# Fitting a minibinder to a Streptomyces STAS domain

A phenylalanine near the end of a helix marks this site on the target, a STAS domain-containing protein from Streptomyces. Facing it is a helical minibinder of 90 residues. All structures and binding changes described here come from computational prediction, and none is measured.

Target sequence: MDDGQRPRARIRPGGPAPLLLQTVHEHRPETGAVSLLRARGTVDASNAGEFSEALAEHITQADRAGEHPVLDMTELYLACAAAVRAVDRATGVLAFSGRALPVVQPRPHVREALRASGLPGVRAHATMTSALTSLRDPVATERRADPRPGGTVR

Starting binder: MSKENREAFEEVLEDLKEYIEALERGETKGIEIRLYFAMYEIWKTLLNVDLKKARAKRKEFPKYAGGEFSREEMIELAKGMSDFVRKVLA

Structure prediction before any mutation:
Amino acid sequence: MDDGQRPRARIRPGGPAPLLLQTVHEHRPETGAVSLLRARGTVDASNAGEFSEALAEHITQADRAGEHPVLDMTELYLACAAAVRAVDRATGVLAFSGRALPVVQPRPHVREALRASGLPGVRAHATMTSALTSLRDPVATERRADPRPGGTVR
Amino acid sequence: MSKENREAFEEVLEDLKEYIEALERGETKGIEIRLYFAMYEIWKTLLNVDLKKARAKRKEFPKYAGGEFSREEMIELAKGMSDFVRKVLA
């Protein structure tokens, strides 16, 4: 299997589905350091491998920096089952530890796909505020957001 | 073992072979993350095949999360996973 790598740097036009990824580092008073990945465009079979690797790298780098990883899906479309599997695979490292990646504002078709697939490493949130609240120190609130496996919106 | 689970393990073996060959050529870019993908696929597939082995792998695989591994360490890990999967398929 070709893992989606190209012989040269990615400076030429991409495949049929454009995908833009941007990392934003934020500091929030109640949550601490957040490493936010904004994903814009479409994930399909042509770029699912690249997307899964980029998302896994984001999570790894956030962990190494002591930051909370978050994925912003506001402008992201998942066009096929391979795109959902890319999210599943990339978040597997978190699933091993009983953790889940907060994903924010999935579009209706994405939210349904994540819910139906039951991804153990994903926790879907309708708003950024909800996602950030779920990351707060439990001592600060007495109530923990105890997520259900499978990315159910809370 | 179902046909789907056998095929999933066979796919992982092919991936691991490719990763080992790339590592032996000195290519390391992106392979650490792909080894994490293989670990996860092995664990998920084991959930359907042998829960005791799945539980054991869940404890073993997280030790590698967030680490930086030498090329030789990645080869050893990939071969260990390959050997494990072959035993499960035997």

At the start, that phenylalanine, target F96, meets binder M39, Y40 and W43 from helix 2 and R58, F61 and P62 from helix 3. Binder I33 and F37 lie against target A56, while binder R34, K44 and E68 form salt bridges with target E53, D88 and R64, respectively. Each mutant is built from the template, meaning the best design so far, and compared with it.

## Helix 2 and its surroundings

Would you keep the mutant carrying M39I and G66A, or drop it?

Drop it; predicted binding suffers badly. In the template, M39 of helix 2 rests against target F96, and the loop residue G66 grazes target R64. The mutant cannot be placed reliably on the target. Isoleucine branches close to the backbone and alanine restricts a loop more than glycine does, so either substitution could be responsible.

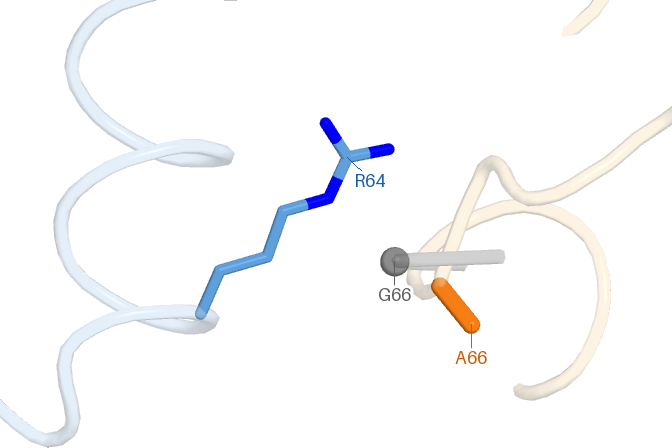
G66A beside target R64, overlaid on the template's pose, with the old residue gray, the new one orange and the target blue. Here and below, any dashes link polar atoms that lie close in one sampled model; the text follows the consensus of the predictions, so the two can differ.

Do D15L and R34K together bring a gain in affinity?

No, predicted affinity is about unchanged, and the template stays. Binder position 15, in helix 1, makes no lasting contact as either residue. In helix 2, the salt bridge from R34 to target E53 gives way to a glancing contact from lysine. Keeping a positive charge nearby may be enough.

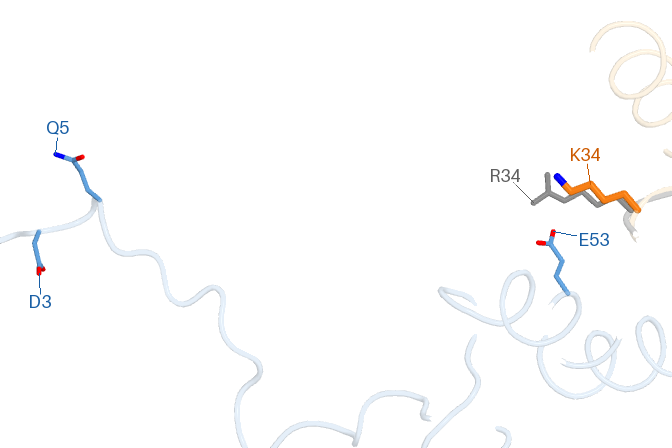
R34K with target D3, Q5 and E53.

Suppose someone swaps in D15E and R34S. Is that an upgrade for binding?

No, it is a steep predicted downgrade, with no dependable binding pose. D15E lengthens an acidic side chain that has no steady partner on the target. Serine has neither the reach nor the charge that R34 uses to pair with target E53, making it the likelier cause, though this mutant does not separate the two.

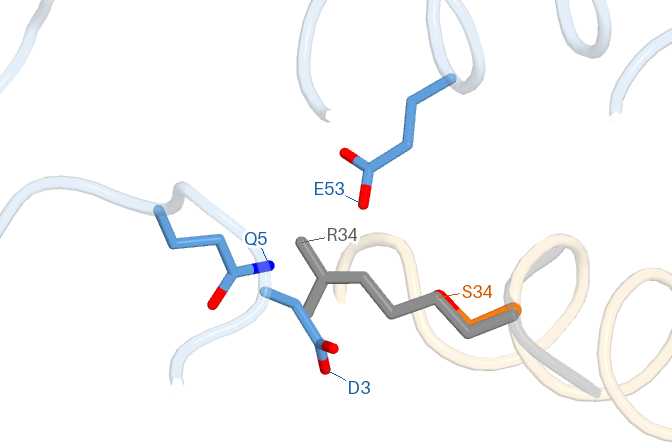
R34S overlaid on the template's pose, with target D3, Q5 and E53.

Would you keep or drop R34Y?

Drop it; modelled binding falls sharply. The arginine that bridges to target E53 becomes a neutral ring, and the binder's placement turns uncertain. Together with the lysine and serine mutants, this suggests that the binder needs a positive charge near that glutamate.

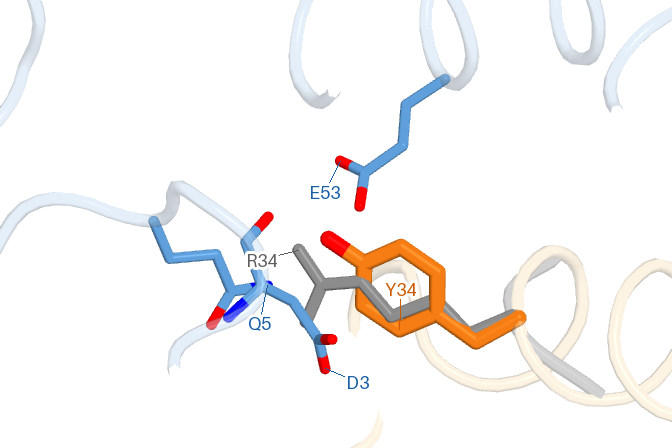
R34Y overlaid on the template's pose, with target D3, Q5 and E53.

Is F37W with Y40V a gain-of-affinity combination?

No, it greatly reduces predicted affinity and is discarded. In the middle of helix 2, F37 sits among target S52, E53, A56 and R89. Binder Y40 hydrogen-bonds to target D88 and lies across target D88, R89, G92 and F96. No convincing pose emerges for the mutant. Tryptophan may crowd its site, or valine may leave a gap where the tyrosine's ring and hydroxyl belong.

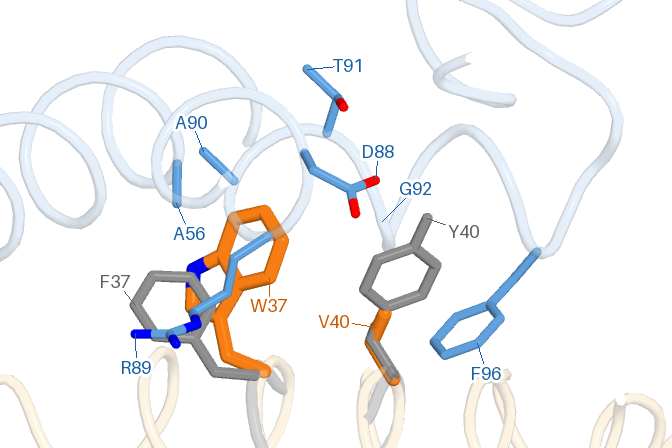
F37W and Y40V overlaid on the template's pose, with target residues including A56, D88, R89 and F96.

Would swapping in Y36L and F61I upgrade binding?

No, the prediction is more of a wash, so neither is carried forward. Y36 in helix 2 has no steady contact, and leucine there only brushes target V93. In helix 3, I61 touches target F96 as F61 does. Elsewhere, binder F37 gains target A90 while binder M39 loses target F96, so small gains and losses may cancel.

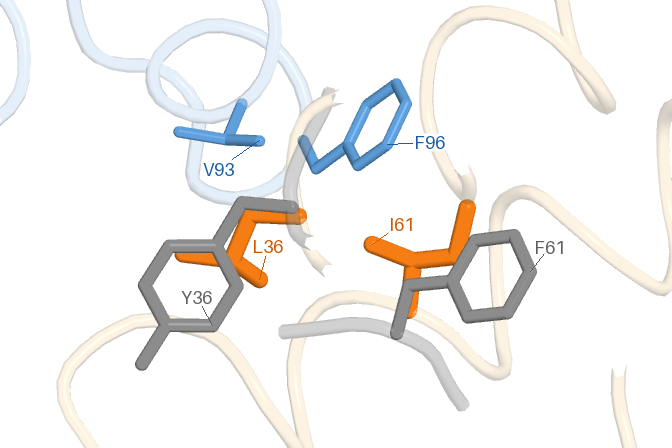
Y36L and F61I with target V93 and F96.

Is the Y40E mutant one to keep or one to drop?

Drop it; computed binding suffers heavily, and the complex has no well-defined pose. Glutamate removes the ring that covers target R89, G92 and F96. It also puts a negative charge where tyrosine hydrogen-bonds to target D88, probably exchanging attraction for repulsion.

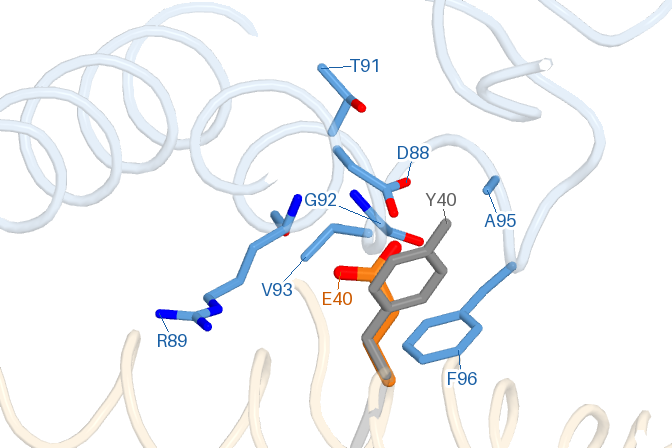
Y40E overlaid on the template's pose, with target residues including D88, R89, G92 and F96.

Is I33L a gain-of-affinity substitution?

No, it reduces predicted affinity, and isoleucine stays. Near the start of helix 2, I33 touches target A56 and E57, whereas leucine keeps only the alanine. The binder shifts, and its Y40 picks up target P120. Since the two side chains are alike in size and hydrophobicity, the position of the branch seems to matter.

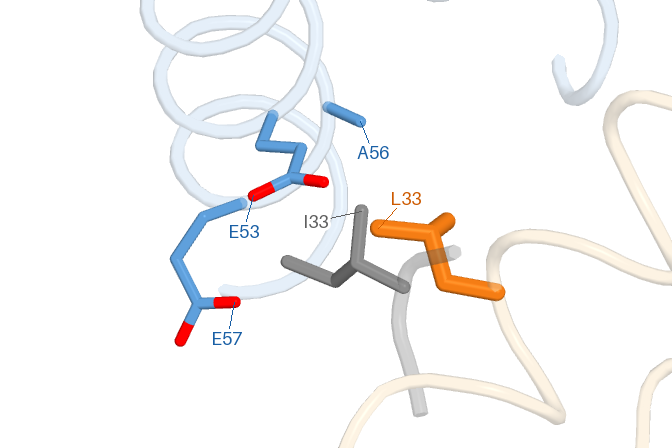
I33L with target E53, A56 and E57.

Suppose F37Q goes in. Is that an upgrade?

No, it is a predicted downgrade and is left behind. The binder's phenylalanine fills the space between target S52, E53, A56 and R89, but glutamine yields no pose reliable enough to read. A flexible polar side chain is probably a poor replacement for a flat ring against alanine and the hydrocarbon parts of charged residues.

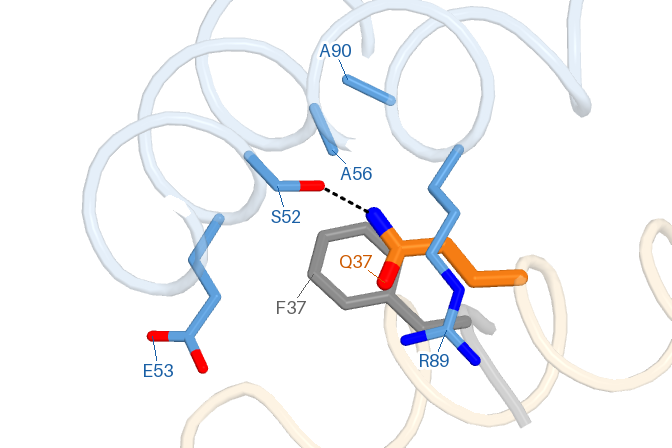
F37Q with target S52, E53, A56, R89 and A90.

## Around target F96

Would you keep the P62I mutant or drop it?

Keep it; predicted binding improves greatly, and this becomes the template. Proline and isoleucine at this helix 3 position both lean on target F96, so the contacts alone do not explain the gain. Isoleucine may offer the ring more nonpolar surface, and it restores a backbone amide hydrogen that could steady the helix.

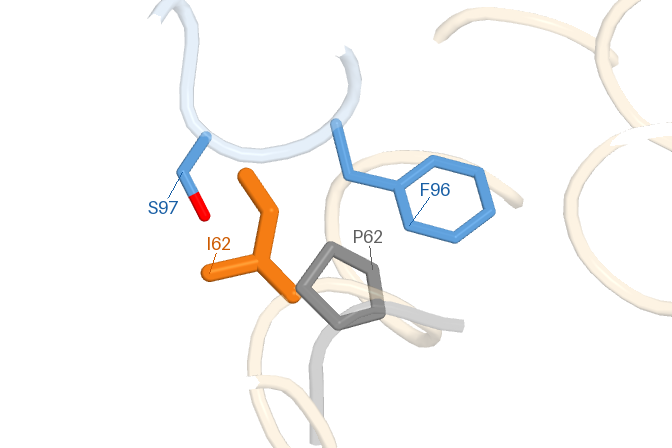
P62I with target F96 and S97.

Does Y40D bring a gain in affinity?

No, expected affinity drops steeply, and tyrosine stays. The template's hydrogen bond to target D88 and the ring packing around it give way to an uncertain pose. Like glutamate, aspartate probably repels target D88 while covering little of the neighbouring helix.

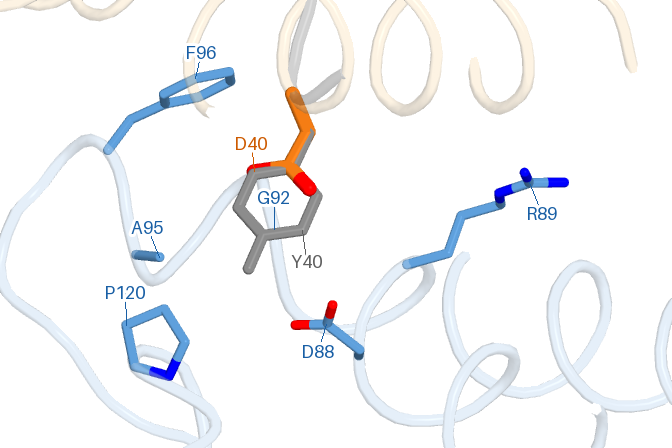
Y40D overlaid on the template's pose, with target residues including D88, R89, G92 and F96.

Suppose someone now swaps in F61I. Would binding get an upgrade?

No, it gets a large predicted downgrade, and F61 stays. Isoleucine still reaches target F96, but binder M39 loses that ring. New packing of binder R34 against target E53 and a hydrogen bond from binder Y36 to the backbone of target V93 do not compensate.

The earlier mutant with F61I also loses the M39 contact yet holds level, so that loss is not a full explanation. That mutant has L36 and P62 where this one has Y36 and I62, suggesting that the cost depends on the surrounding binder residues.

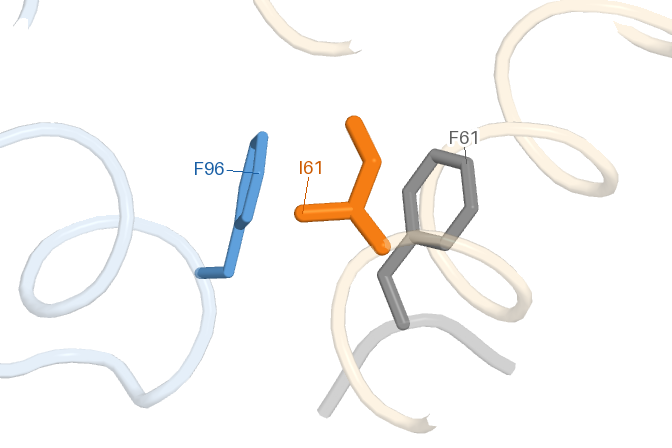
F61I with target F96.

## Helix 1 and the edge near target E53

Would you keep E4K or drop it?

Either way, modelled binding hardly shifts, and the template retains E4. Neither glutamate nor lysine at this helix 1 position holds a contact with the target, which probably explains why reversing the charge matters so little.

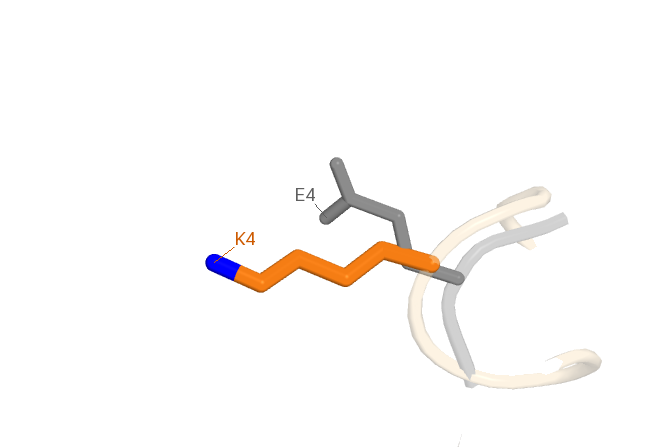
E4K, with no target residue close enough to be drawn.

Is G30K with R34Y a gain-of-affinity pair?

Yes, predicted affinity improves, and both join the template. The loop residue G30 has no steady contact, but K30 forms a salt bridge with target E53. Y34 replaces the arginine's bridge to that glutamate with a hydrogen bond and ring packing. Binder Y40 and W43 also gain contact with target A95.

R34Y alone fares very poorly on the starting design, so K30 plausibly supplies the missing charge. However, G30K is never tested alone and this template also carries I62, so the credit stays with the pair.

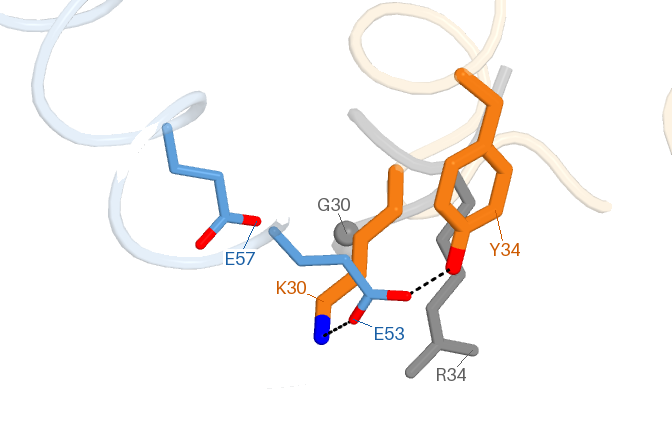
G30K and R34Y with target E53 and E57.

## Helix 3 and the following loop

Would swapping in K57F be an upgrade for binding?

Yes, it is a predicted upgrade, and it enters the template. K57 in helix 3 has no consistent partner on the target, whereas phenylalanine settles against target F96. The added ring probably extends the nonpolar enclosure formed by binder M39, W43, F61 and I62.

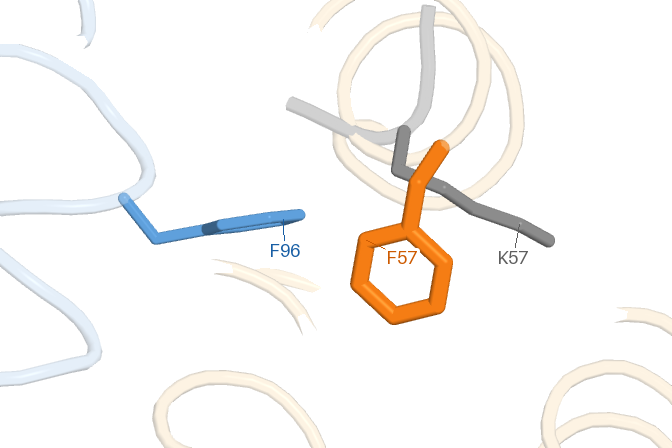
K57F with target F96.

Would you keep or drop the E68N mutant?

Either way, computed binding stays about level, and the template keeps E68. By now this loop glutamate rests against target R64 without its starting salt bridge, and asparagine makes a hydrogen bond to the same arginine. One modest contact appears to stand in for another.

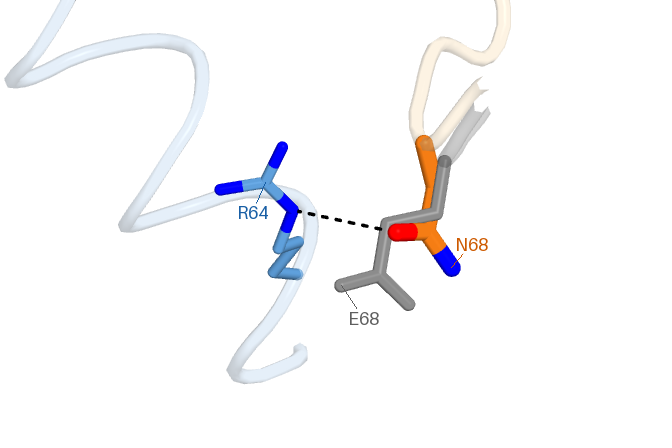
E68N with target R64.

## The whole interface

The best design carries G30K, R34Y, K57F and P62I. It is predicted to bind far better than the starting binder, and its interface is modelled with confidence.

Final binder: MSKENREAFEEVLEDLKEYIEALERGETKKIEIYLYFAMYEIWKTLLNVDLKKARAFRKEFIKYAGGEFSREEMIELAKGMSDFVRKVLA

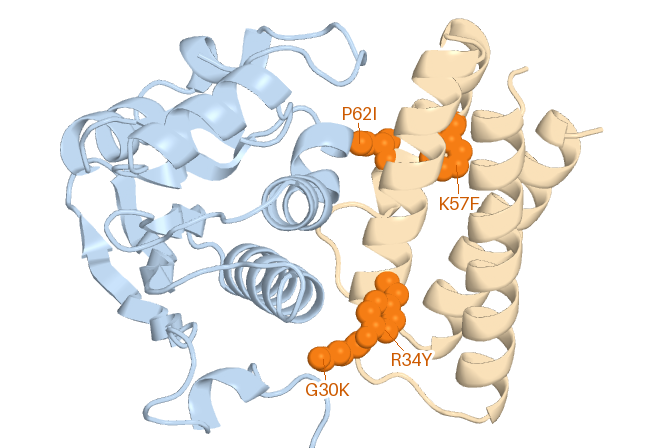
The final complex, with the target pale blue, the binder pale orange and the side chains that differ from the start as orange spheres.

The predictions favor a nonpolar enclosure around target F96, built from binder M39, W43, F57, F61 and I62, with binder R58 hydrogen-bonding to the target backbone there. Isoleucine is preferred to proline at position 62, and phenylalanine to lysine at 57. Alongside Y36 and I62, binder position 61 does much better with its ring than with isoleucine.

Along helix 2, they favor isoleucine at 33 and phenylalanine at 37 against target A56, and tyrosine at 40 against target D88, which also pairs with binder K44. Target E53 appears to want a positive partner, from arginine or lysine at binder position 34 or, better, from K30 accompanied by Y34. Binder positions 4 and 68 tolerate the substitutions tried.

The predictions argue against an acid at binder position 40, glutamine at 37, leucine at 33, and removing the positive charge near target E53 without supplying another.